Scientist: How does a nanobody grip a site where long, positively charged side chains sit among hydrophobic ones and stretches of loop? The target is a WYL domain-containing protein from Alphaproteobacteria, and both chains are numbered sequentially.

Target: MEELICKAIQRRTRISFMYKGVRREVEPHLLGYDFRGKLTLSAWQLQGNSEEGFRNFHISEIAGIARGLIGFPRPRPGYNPNDQTIPQVVCRLGLHQVT

Starting nanobody: QVQLVESGGGLVQAGGSLRLSCAASGRTFSIADIGWFRQAPGKEREIVGAIDLELSWPYYADSVRGRVTISRDYAQNTVYLQMNSLKPEDTAVYYCAALRIDNLYGTYGPEFWDYWGQGTQVTVSS

Predicted starting complex, target first:
């Protein structure tokens, strides 16, 4: 799962998955270990159980990850590549816009 | 430069199956995705599906989901489109296309894909 998520971050591709019984569509921005050592995805949720915005997802609770084709050319407002809640980064979206 | 050559098109009865091949040659190390597109008469070209060449991670359009499979043969630089349960609505010219690693615009439409094959005709008779 880690490799797939990092590929989607690199390609700036939306993904979908089941999380806590709800299908989520997200724009993946940062993957890393939180301060409790849990592998955590920070992503902009487009569809799911609540309003649009950044959410953290524990990778161990993700099921049925599917690749989308639709991309996102820019980081979403509020993206922090140095998110202190995920101090050990595995991969992250760069701040460069797709030109 | 990358060259793409489709093969495997033809006439098939409704409910039948067909496998298309896309042979890639040239600087294929620079390619992130191979995609399959189709264009029916009087319609715009649309994606059928795509595959990431590094991880072999496929995407399928909703219109064909469950009826198609994209796979690859690493040794021959070939990507396949297996189509099952074919319908007359699947009649089209099928194209393979390639998206470069440094091109992130492919999500905006077919015109942003870098390399294209000549196309192969698929005709599904009722």

Colleague: All structures and outcomes here are computed, not measured. Initially, the binder's Asp33 pairs with target Arg67, and its Asp52 and Glu54 with target Lys7. Its Leu55 and Trp57 cover target Leu4, while its CDR3 loop reaches target Arg11, Leu69 and Val98. Each mutant is made from, and compared with, the best design so far, the incumbent.

Scientist: What's the binding outcome of mutating the binder's aspartate 52 to serine and leucine 104 to asparagine?

Colleague: A large predicted reduction. Asp52, in CDR2, forms a salt bridge with target Lys7, and Leu104, in CDR3, rests against target Arg11 and Val98. The mutant has no reliable pose, and either loss could be responsible.

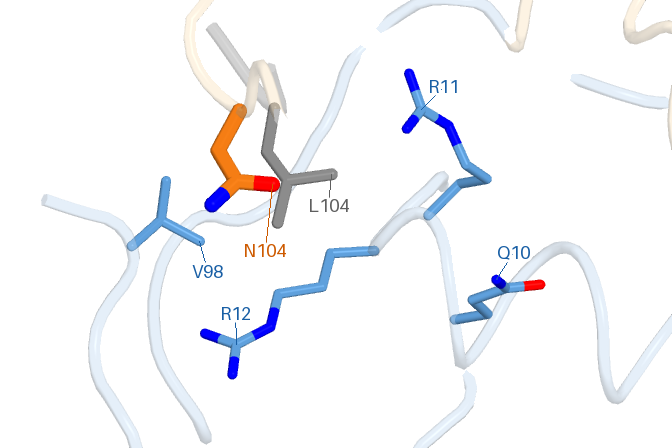
Leucine 104 to asparagine, overlaid on the earlier pose near target Arg11 and Val98, with the old side chain gray, the new orange and the target blue. Each close-up shows one of several predicted models, with close polar atoms joined by dashes; the description keeps to bonds found in a majority of the models.

Scientist: With isoleucine 51 to glutamate, does the binder become less sticky?

Colleague: Yes, far less, by prediction, with no dependable pose. Ile51 only grazes target Arg67, so contacts explain little. A charge here may disturb the fold supporting CDR2.

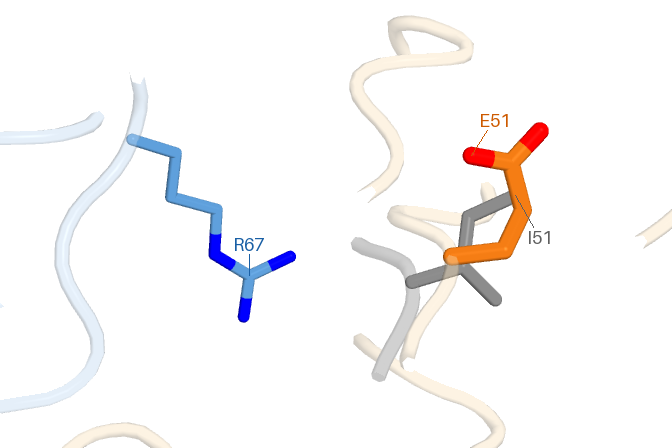
Isoleucine 51 to glutamate, with target Arg67.

Scientist: Does tyrosine 105 to glycine strengthen the hold?

Colleague: Yes, predicted binding strengthens, making this the incumbent. Tyr105 lies against target Val98 and Thr99, hydrogen bonding to the latter's backbone. Gly105 instead bonds backbone to backbone with target Arg11. The binder's Arg100, Gly106 and Tyr108 gain backbone bonds to target Arg11, Gly71 and Leu69 respectively, although Glu54 and Thr107 lose some packing. Glycine probably lets CDR3 settle closer.

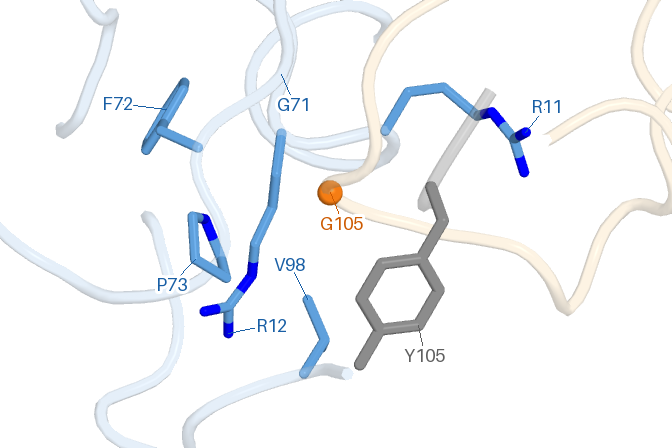
Tyrosine 105 to glycine, with the old binder overlaid on the new pose near target Arg11, Gly71 and Val98.

Scientist: Is the mutant with leucine 104 to isoleucine and phenylalanine 112 to arginine going to bind worse?

Colleague: No, better, as modelled, and both mutations carry forward. Ile104 keeps leucine's contacts with target Arg11 and Val98 and adds Arg12. Arg112 hydrogen bonds to the target's Thr99 backbone, whereas phenylalanine has no steady partner. The credit can't be divided.

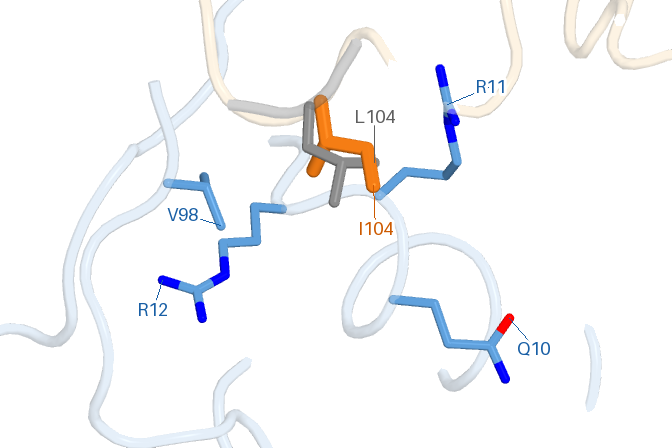
Leucine 104 to isoleucine, with target Arg11, Arg12 and Val98.

Scientist: What comes of isoleucine 31 to threonine?

Colleague: A large drop in predicted binding. Neither residue at this CDR1 position touches the target consistently, so contacts don't explain it.

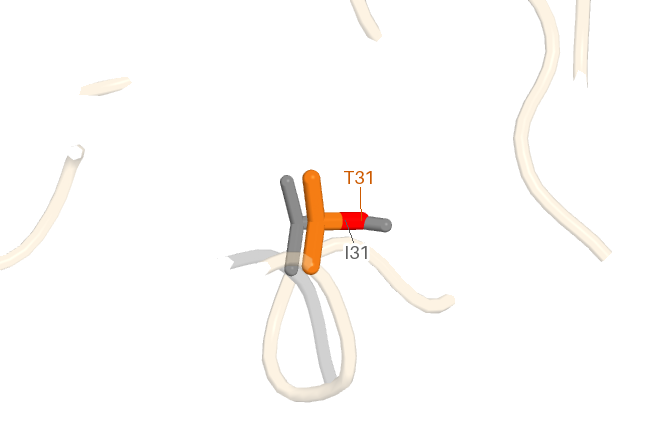
Isoleucine 31 to threonine, with no target residue near enough to draw.

Scientist: With tryptophan 57 to phenylalanine and tyrosine 108 to arginine, is the binder less sticky?

Colleague: Yes, much less, the predictions say. Trp57 spans target Leu4, Ala8, Ile15, Ile65, Ala66 and Arg67, while Phe57 retains only Leu4. Arg108 preserves tyrosine's contacts with target Leu69. I suspect the smaller ring, though added positive charge may also hurt.

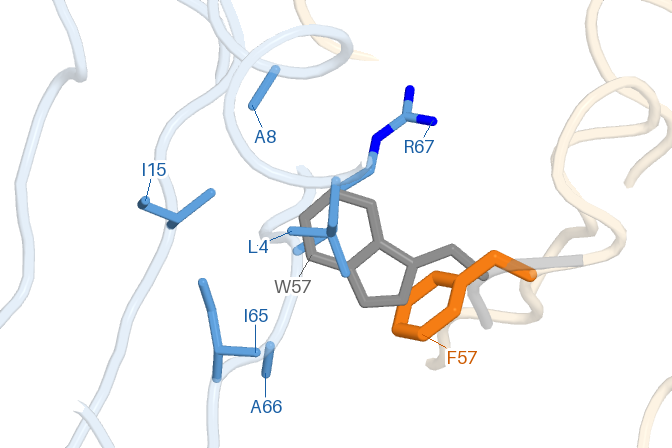
Tryptophan 57 to phenylalanine, with target Leu4, Ile15, Ile65 and Arg67.

Scientist: Does aspartate 33 to glycine tighten the grip?

Colleague: No, computed binding is far weaker, and the pose becomes uncertain. Glycine removes the carboxylate that pairs with target Arg67, suggesting that this salt bridge anchors CDR1.

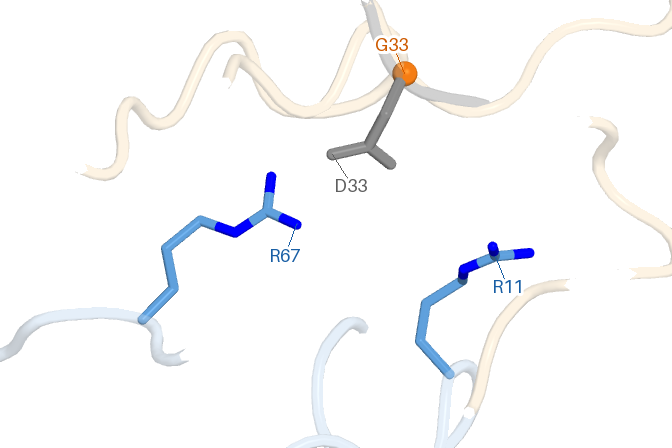
Aspartate 33 to glycine, overlaid on the earlier pose near target Arg11 and Arg67.

Scientist: Will asparagine 103 to tryptophan with glycine 105 to isoleucine bind worse?

Colleague: Yes, far worse in prediction. Both positions trade backbone bonds to target Arg11 for packing, Trp103 against target Arg11 and Arg12, and Ile105 against Arg12 and Gly71 through Pro73. Arg11 shifts its pairing to the binder's Asp33, Asp52 and Tyr108. The combined bulk seems to disrupt the loop's fit.

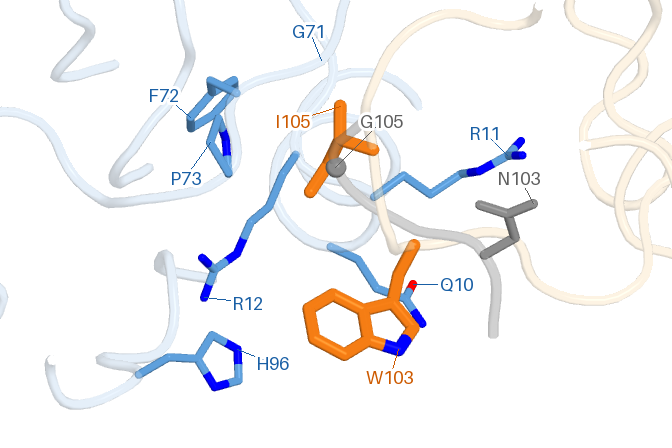
Glycine 105 to isoleucine and asparagine 103 to tryptophan, with target Arg11, Arg12 and Phe72.

Scientist: What's the outcome of isoleucine 104 to threonine?

Colleague: A steep predicted reduction. Thr104 still touches target Arg11 but loses Arg12 and Val98, and the binder's Ile101 loses its backbone bond to Arg11. Threonine branches like isoleucine, so size and hydrophobicity are probably what's missing.

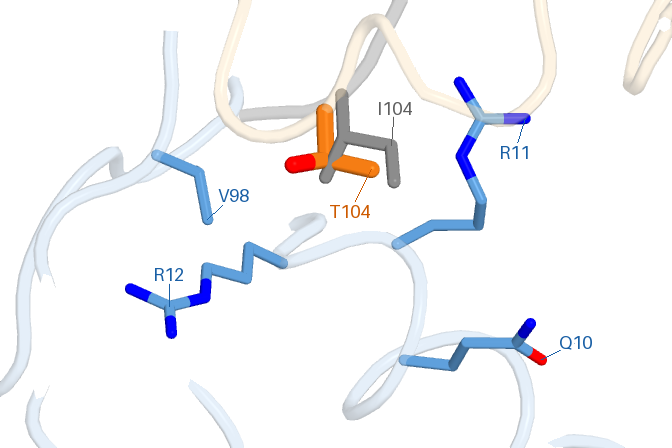
Isoleucine 104 to threonine, with target Arg11, Arg12 and Val98.

Scientist: Does tyrosine 108 to isoleucine make it less sticky?

Colleague: No, it's predicted to be about equally sticky, so the incumbent stays. Ile108 still leans on target Leu69, though without the backbone bond. The aromatic ring appears dispensable.

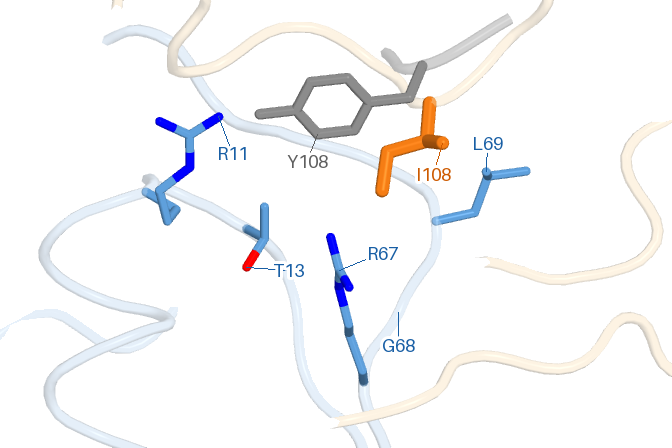
Tyrosine 108 to isoleucine, with target Arg11, Thr13 and Leu69.

Scientist: Does glutamate 54 to leucine strengthen binding?

Colleague: No, modelled binding gets much weaker. Glu54 forms a salt bridge with target Lys7, which leucine hardly reaches. Asp52 alone apparently isn't enough for that lysine.

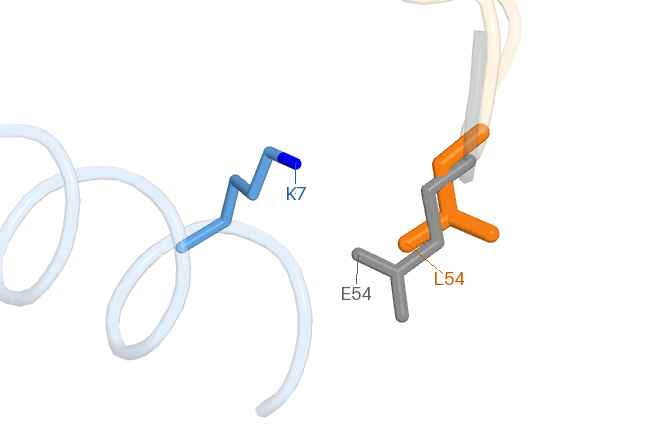
Glutamate 54 to leucine, with target Lys7.

Scientist: Is tryptophan 57 to methionine going to bind worse?

Colleague: Yes, it's expected to bind far worse. Like phenylalanine, methionine keeps only target Leu4, and the binder's Leu55 and Tyr59 lose packing too. This mutation stands alone, which supports the idea that the patch needs tryptophan's broad ring system.

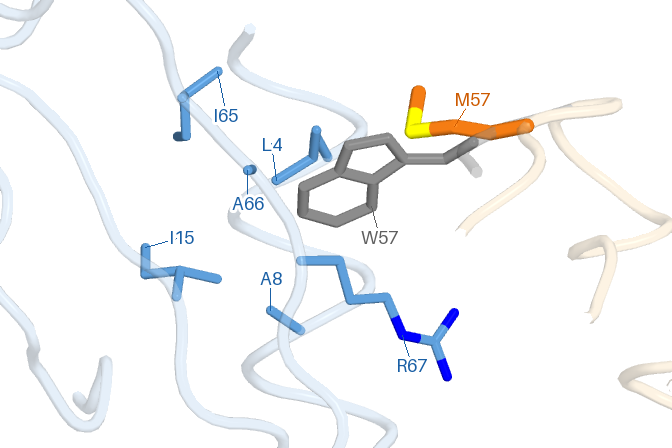
Tryptophan 57 to methionine, with target Leu4, Ile15, Ile65 and Arg67.

Scientist: What does leucine 99 to proline do?

Colleague: It reduces predicted binding. Leu99 only brushes target Arg11, and proline makes no steady contact. So small a loss explains little, but proline may constrain the base of CDR3 awkwardly.

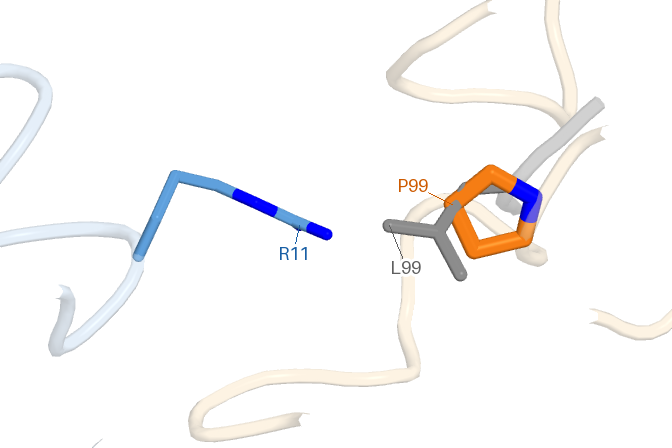
Leucine 99 to proline, with target Arg11.

Scientist: With isoleucine 101 to methionine, does stickiness fall?

Colleague: No, it's about equal by prediction, and Ile101 stays. Both residues bond to target Arg11 through their backbone, which plausibly makes the side chain less important.

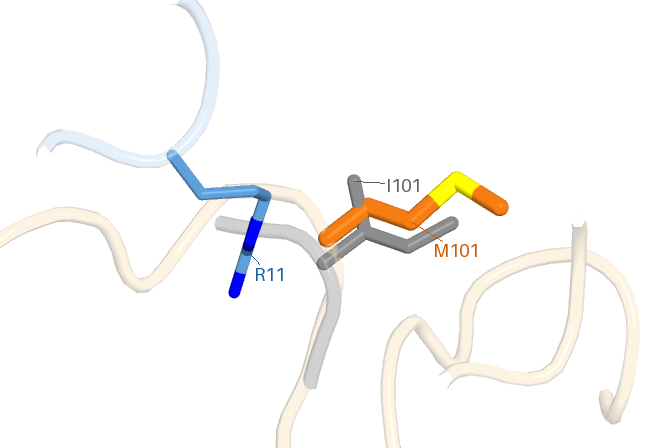
Isoleucine 101 to methionine, with target Arg11.

Scientist: Does tyrosine 108 to glutamate strengthen the hold?

Colleague: Yes, computed binding improves, giving a new incumbent. Glu108 keeps the packing and backbone bond with target Leu69. The binder's Thr107 gains a backbone bond to Leu69 and its Tyr59 a hydrogen bond to target Arg67, while Trp57 and Gly105 lose bonds to target Arg67 and Phe72 respectively. Negative charge may suit this arginine-rich surface, although Glu108 shows no salt bridge.

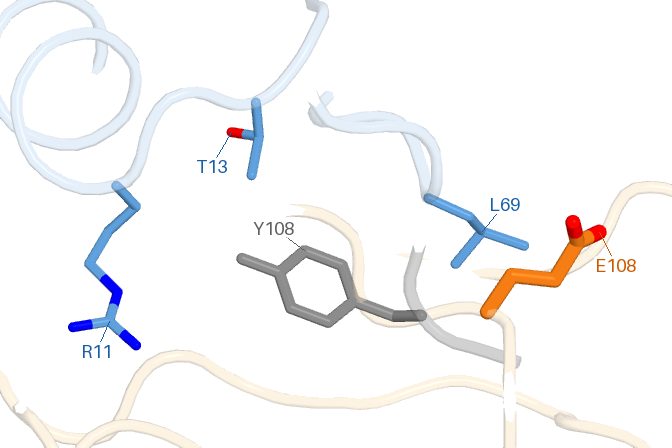
Tyrosine 108 to glutamate, with target Arg11, Thr13 and Leu69.

Scientist: Will isoleucine 104 to glutamate with glutamate 108 to tryptophan bind worse?

Colleague: Yes, far worse, as predicted. Glu104 keeps only target Val98, and Trp108 scarcely meets target Leu69. The binder's Arg100, Ile101 and Gly105 all lose their backbone bonds to target Arg11. Either mutation could be the cause, though the result echoes threonine at 104.

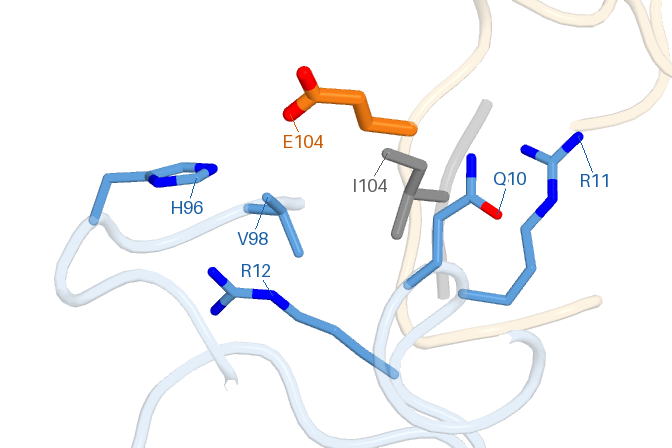
Isoleucine 104 to glutamate, with target Arg11, Arg12 and Val98.

Scientist: What's the outcome of glycine 105 to serine?

Colleague: A large predicted reduction. Ser105 gives up the backbone bond to target Arg11 and merely skims target Thr99, while the binder's Arg100 also loses its bond to Arg11. Even a small side chain seems to upset this conformation.

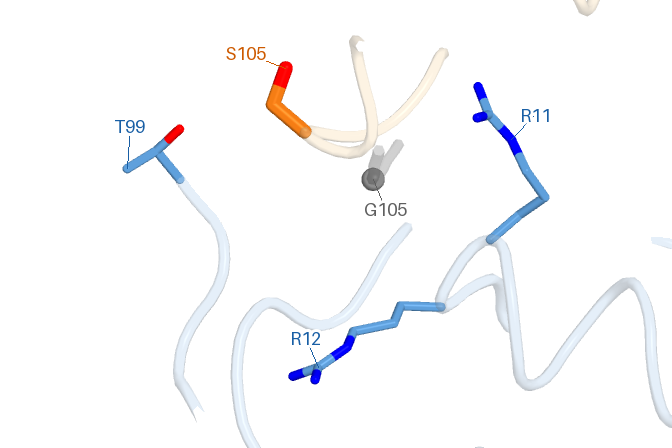
Glycine 105 to serine, with target Arg11, Arg12 and Thr99.

Scientist: Which design comes out best overall?

Colleague: The one combining leucine 104 to isoleucine, tyrosine 105 to glycine, tyrosine 108 to glutamate and phenylalanine 112 to arginine. It's predicted to bind far better than the start, with a confidently modelled interface, although Arg112's bond to target Thr99 doesn't persist.

Final nanobody: QVQLVESGGGLVQAGGSLRLSCAASGRTFSIADIGWFRQAPGKEREIVGAIDLELSWPYYADSVRGRVTISRDYAQNTVYLQMNSLKPEDTAVYYCAALRIDNIGGTEGPERWDYWGQGTQVTVSS

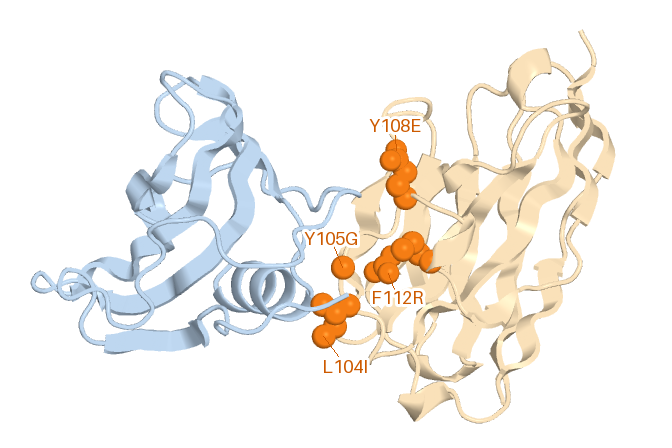
The final complex, with the target pale blue, the binder pale orange and the mutated side chains as orange spheres.

Scientist: So what does this target want from a binder?

Colleague: The predictions favor acids facing its positive charges: binder Asp33 for target Arg67, and Glu54, alongside Asp52, for target Lys7. They favor tryptophan at binder position 57, over target Leu4, Ala66 and Arg67, and a sizeable hydrophobic residue at 104, against target Arg11, Arg12 and Val98. CDR3 does best offering its backbone to target Arg11 and Leu69, with glycine at 105 and glutamate at 108, while 101 tolerates methionine.

They disfavor removing those acids, shrinking Trp57, making 104 polar, adding a side chain at 105 or putting proline at 99. Ile31 and Ile51 are also best kept, even though they make little or no contact with the target.